Biochemist: The target is a ClpS core domain-containing adaptor protein from Verrucomicrobiota.

Target sequence: MIPPADIRCATAPVRPRQPRVAPHQPRVQPLTAPPALEPPWHVILLDDSVHSFDYVIEMLNVIFGHSPDLGKRMADEVNEKGRVIVATVHKELAELRQQQIEEYGPDPRVPECKVSMRATIECSE

Starting minibinder: LRPLSGFSEAEYEEYMRYLAFLTRLYRRIARLFAGNREAYREAMRAFRRARQEVYREIRRRRQ

Structural biologist: Nothing here is measured; all structures and effects on binding are a model's predictions.

Biochemist: Is the first swap, L to T at position 1, likely to make the binder stickier?

Structural biologist: No, binding is likely unchanged, so the starting design remains the incumbent. Neither version has a reliable placement on the target.

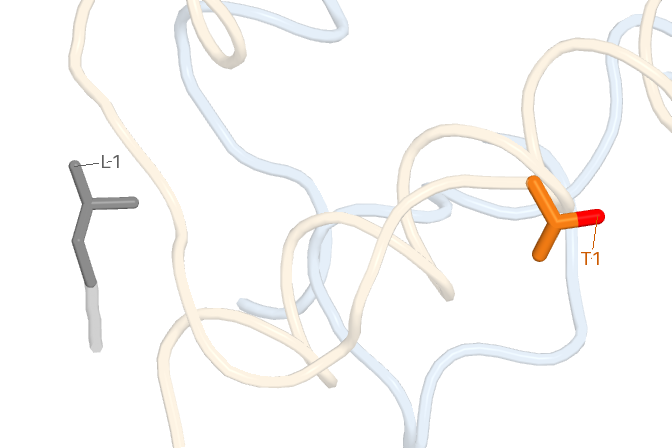
L to T at position 1, old side chain gray and new orange, with no target residue (otherwise blue) in range. In every panel, a dashed line is a polar contact in that particular model; the text follows the consensus of the predictions, so the two can differ.

Biochemist: L to D at position 1 with R to K at position 48: tighter, looser or the same?

Structural biologist: Predicted looser. The swaps sit in a loop and helix 2 respectively, but without a credible pose, contacts cannot explain the loss.

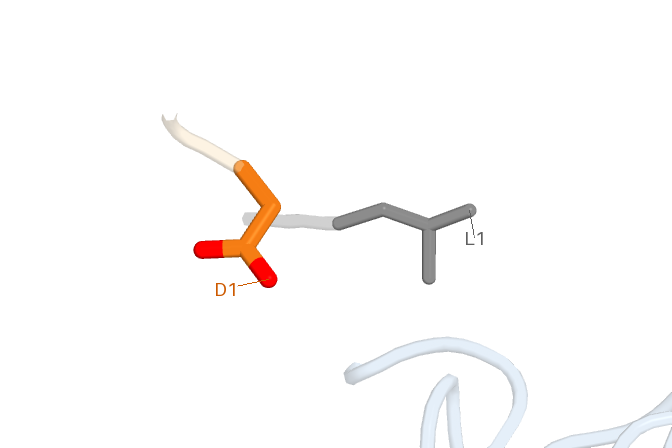
L to D at position 1, with no target residue near enough to draw.

Biochemist: What is expected from L to R at position 1 with Y to P at position 15?

Structural biologist: Likely impaired binding. The pose remains uncertain. Proline may disrupt helix 1, though this trial cannot separate the swaps.

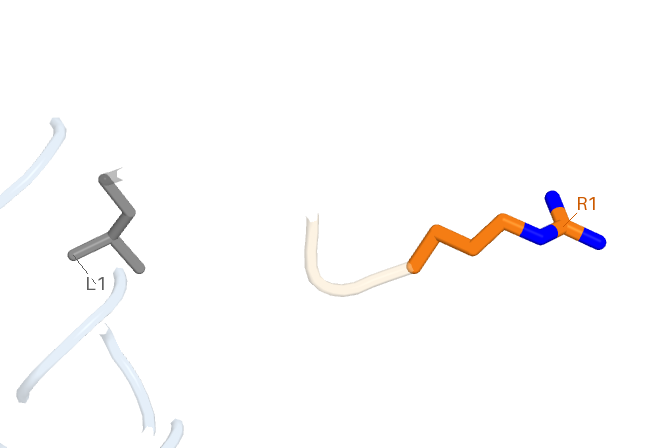
L to R at position 1, with no target residue near enough to draw.

Biochemist: What is the effect of A to E at position 30?

Structural biologist: Strongly positive in the prediction, making this the incumbent. The previously unplaced binder gains a definite pose, with E30 in helix 1 forming a salt bridge to target R97 and a hydrogen bond to target Q100. Alanine's methyl group can do neither, so the carboxylate plausibly helps settle the binder.

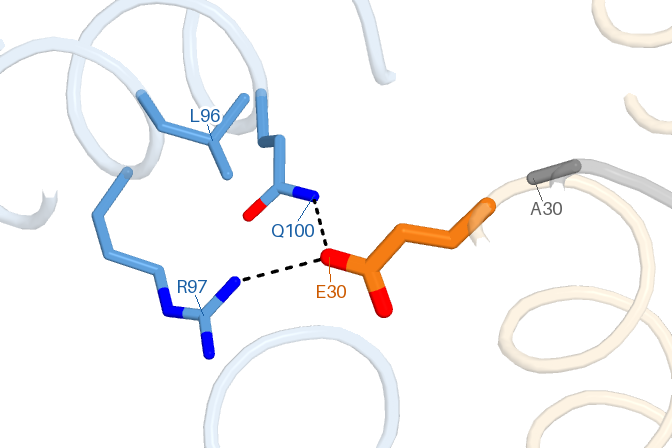
A to E at position 30, with target L96, R97 and Q100.

Biochemist: Is R to T at position 48 likely to hurt?

Structural biologist: No, it should help, and it is carried forward. In helix 2, arginine hydrogen-bonds to the target's E103 backbone and lies against its Y104 and G105; threonine rests on target P106 instead. Binder Y40 and M44 gain packing against target E103 and Y104 respectively, suggesting that the shorter side chain lets the helix seat better.

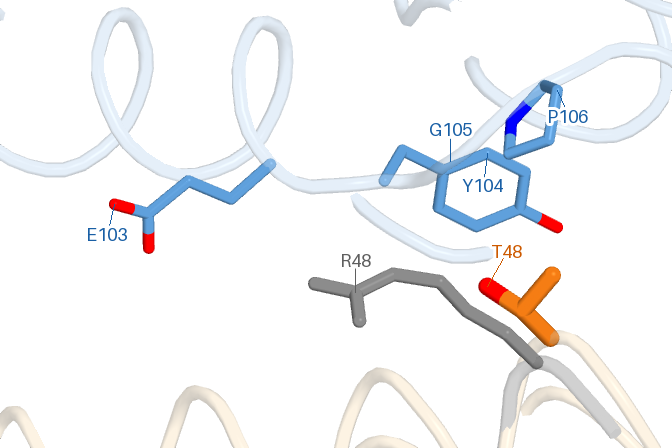
R to T at position 48, with target E103, Y104, G105 and P106.

Biochemist: Does F to R at position 33, with Q to R at position 52, hurt or help?

Structural biologist: The pair is predicted to help, and both join the incumbent. In helix 1, F33 has no lasting contact, whereas R33 touches target L96, hydrogen-bonds to its Q99 and forms a salt bridge with its E103. Position 52 meets target P108 either way. Elsewhere, binder Y40 now hydrogen-bonds to target E103, while binder E30 loses its salt bridge and binder Y26 its hydrogen bond to target Q100. The new charge pair is a plausible cause, but neither swap is tested alone.

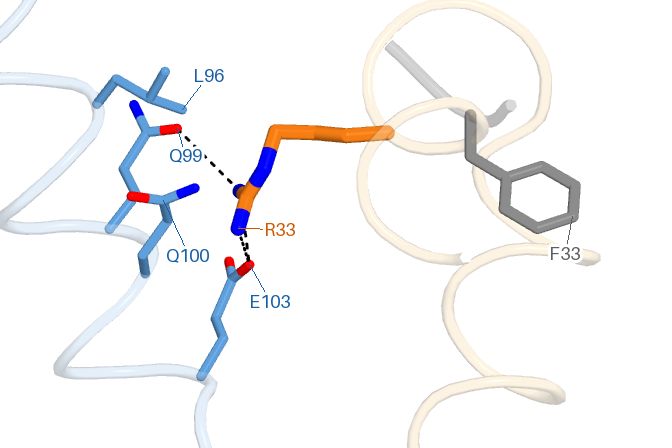
F to R at position 33, with target L96, Q99, Q100 and E103.

Biochemist: Is R to E at position 51 likely to make the binder stickier?

Structural biologist: No, likely far less sticky. R51, in helix 2, forms a salt bridge with target E58, hydrogen-bonds to the target backbone at Y104 and P106, and leans on that tyrosine. Glutamate probably repels target E58, and its side chain cannot donate those bonds. The binder adopts a different pose, with E51 beside target L93 and R97.

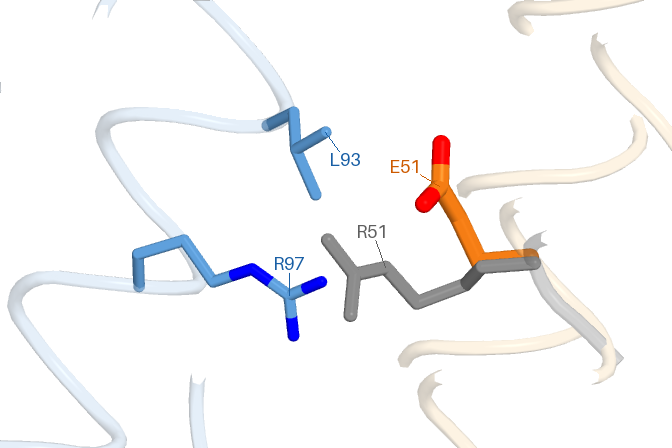
R to E at position 51, with target L93 and R97.

Biochemist: Your verdict on R to I at position 2 with Y to W at position 55?

Structural biologist: About the same predicted binding, so the incumbent stays. Binder position 2 trades a salt bridge to target E112 and a hydrogen bond to the target's S49 backbone for broader packing. Its backbone bonds to target H51 and F53 survive, which may explain the tolerance. Binder W55 keeps tyrosine's contact with target R109 but loses target P108.

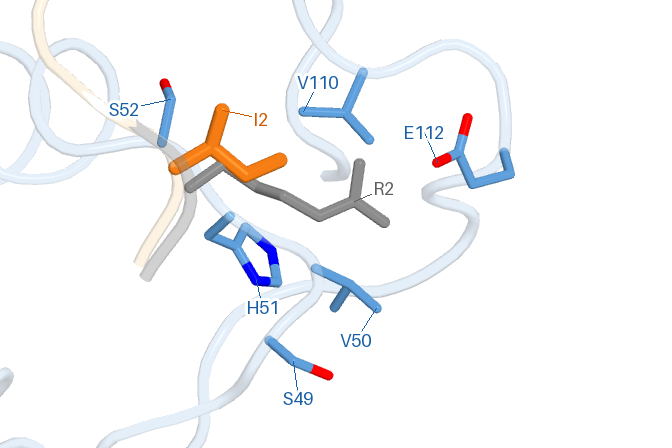
R to I at position 2, with target S49, V50, H51, S52, V110 and E112.

Biochemist: How should T to R at position 48 compare with the incumbent?

Structural biologist: Binding is likely impaired. Arginine gives up target P106 and recovers its earlier contacts. Binder Y18 and L22 both lose target E58, although binder Y15 picks it up. The reversal supports the preference for threonine here.

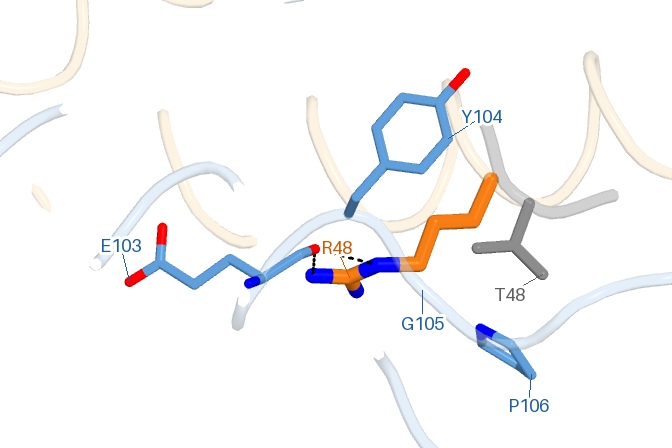
T to R at position 48, with target E103, Y104, G105 and P106.

Biochemist: What is the effect of P to R at position 3?

Structural biologist: Neutral, as modelled, and it is not kept. This loop proline only grazes target F53; arginine packs against that ring and pairs with target D76. The added contacts bring no evident benefit.

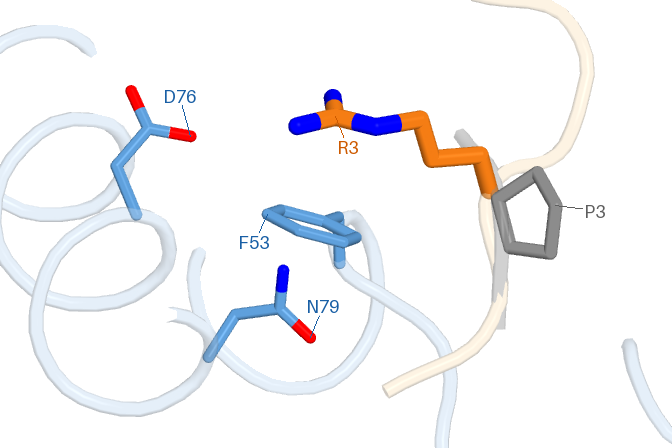
P to R at position 3, with target F53, D76 and N79.

Biochemist: Would Y to F at position 26 hurt the interaction?

Structural biologist: No, predicted binding stays about the same, and the incumbent stands. Either ring in helix 1 sits against target V62, I63 and Q100, though phenylalanine loses target Y104. The hydroxyl appears dispensable.

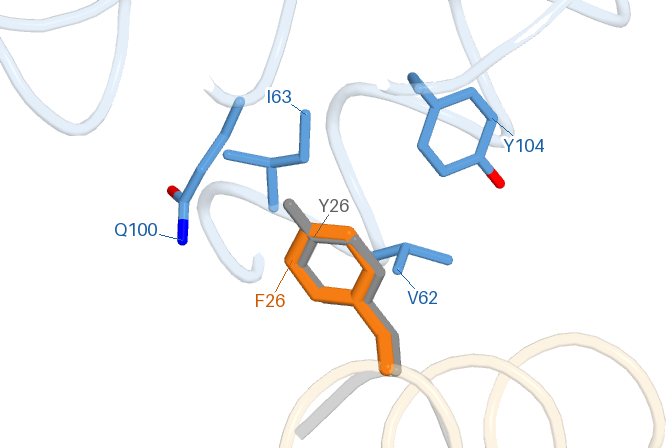
Y to F at position 26, with target V62, I63, Q100 and Y104.

Biochemist: Does M to F at position 44 hurt or help?

Structural biologist: It is predicted to hurt. Methionine in helix 2 touches target Y104; phenylalanine also reaches target I63, Q100 and E103. But the pose shifts, and despite gains elsewhere, binder M16, Y18 and L19 lose contacts with target P68, E58 and N61 respectively. The rigid ring may be too bulky for the original fit.

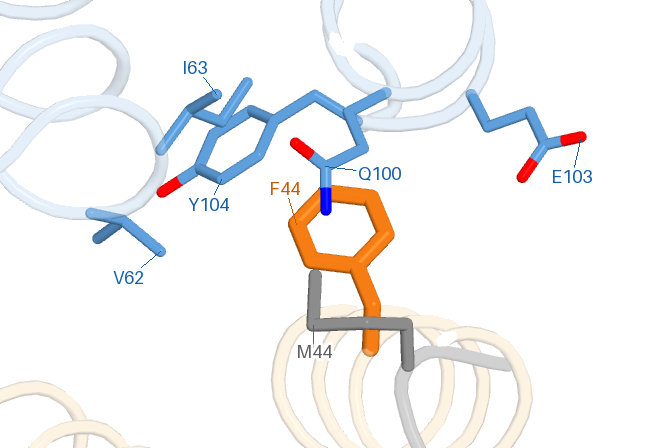
M to F at position 44, with target V62, I63, Q100, E103 and Y104.

Biochemist: Should R to A at position 37 make the binder stickier?

Structural biologist: No, binding is likely unchanged, and arginine stays. Alanine removes a salt bridge from helix 2 to target E103, perhaps expendable because binder R33 and Y40 also engage that glutamate.

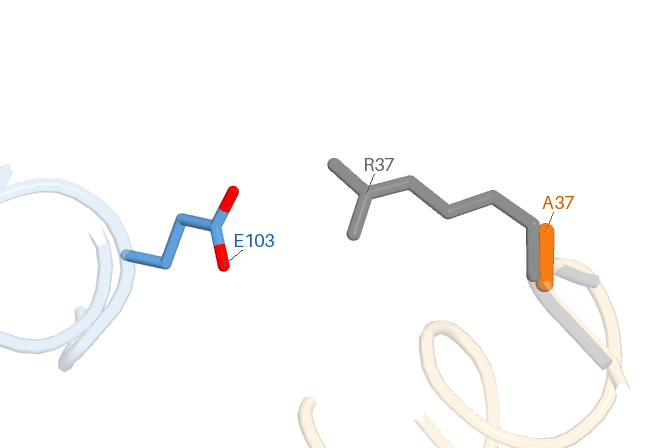
R to A at position 37, with target E103.

Biochemist: R to H at position 51: tighter, looser or the same?

Structural biologist: Looser, by prediction. Histidine touches target Y104 and P108, but offers target E58 a hydrogen bond in place of the salt bridge and loses arginine's bonds to the backbone. Binder Y18 also lets go of target E58. Being shorter and mostly uncharged, histidine probably cannot span the same partners.

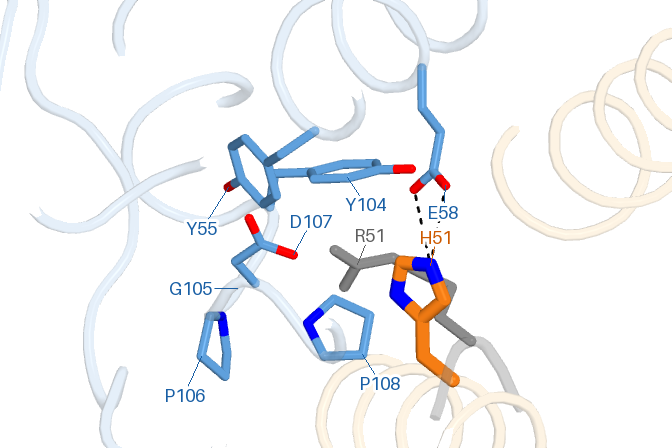
R to H at position 51, with target residues including E58, Y104, P106 and P108.

Biochemist: What is the expected outcome of T to R at position 48 with R to E at position 51?

Structural biologist: Likely greatly impaired binding. The incumbent's contacts with target E58, Y104 and P106 give way to no dependable pose at all. Each swap is unfavorable alone, and neither rescues the other.

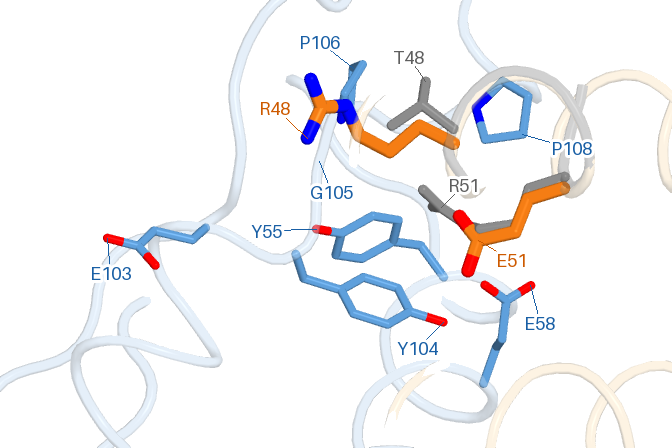
R to E at position 51 and T to R at position 48, laid onto the earlier pose, with target residues including E58, E103, Y104 and P106.

Biochemist: What effect does R to W at position 51 have?

Structural biologist: A strongly negative predicted one. Tryptophan hydrogen-bonds to target Y104 but lacks arginine's links to target E58 and P106. Binder Y15 replaces Y18 in bonding to target E58, and binder Y26 loses target Q100. Bulk apparently cannot substitute for arginine's charge and multiple donors.

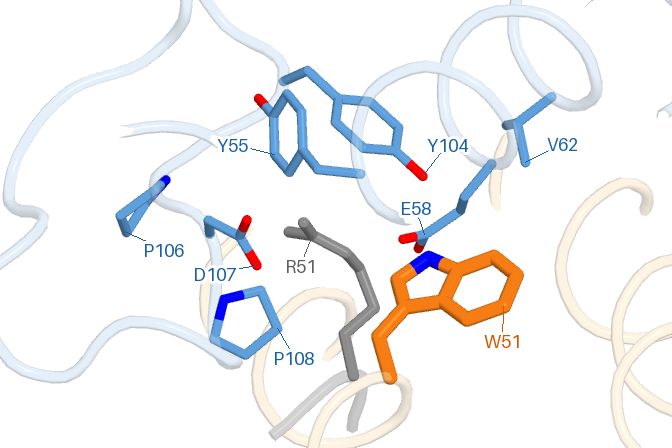
R to W at position 51, with target residues including E58, V62, Y104 and P106.

Biochemist: Which design comes out best?

Structural biologist: The one carrying A to E at position 30, F to R at position 33, R to T at position 48 and Q to R at position 52. It has a confidently modelled interface and is predicted to bind far better than the start.

Its sequence: LRPLSGFSEAEYEEYMRYLAFLTRLYRRIERLRAGNREAYREAMRAFTRARREVYREIRRRRQ

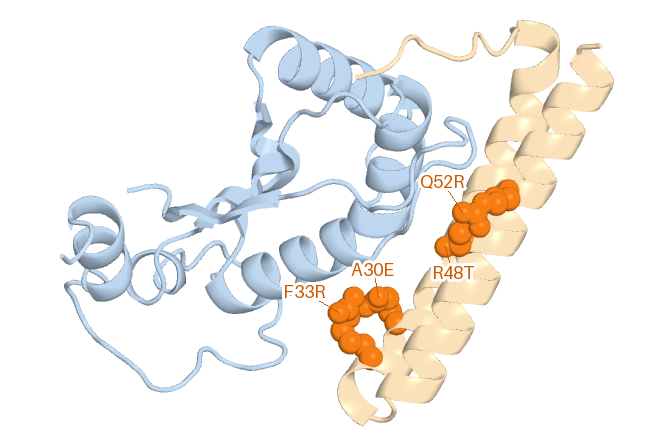
The final complex, target pale blue and binder pale orange, with side chains that differ from the start as orange spheres.

Biochemist: What does this target want from a binder?

Structural biologist: The predictions favor arginine at binder position 51, linking target E58 to the backbone at target Y104 and P106. Nearby on the binder, they prefer compact threonine at 48 and flexible methionine at 44. They also favor glutamate at 30, facing target Q100, and, as a pair, arginines at 33 and 52, facing target E103 and P108.

In the modelled interface, binder L1 nestles among target F53, V56, A75 and V78, while position 2 pairs backbone to backbone with the target. An aromatic ring at binder position 26 covers target V62 and I63. Binder Y18 hydrogen-bonds to target E58, a contact missing from several poorer variants.

The predictions argue against glutamate, histidine or tryptophan at binder position 51, arginine at 48 and phenylalanine at 44, and they give little reward for salt bridges from positions 3 or 37.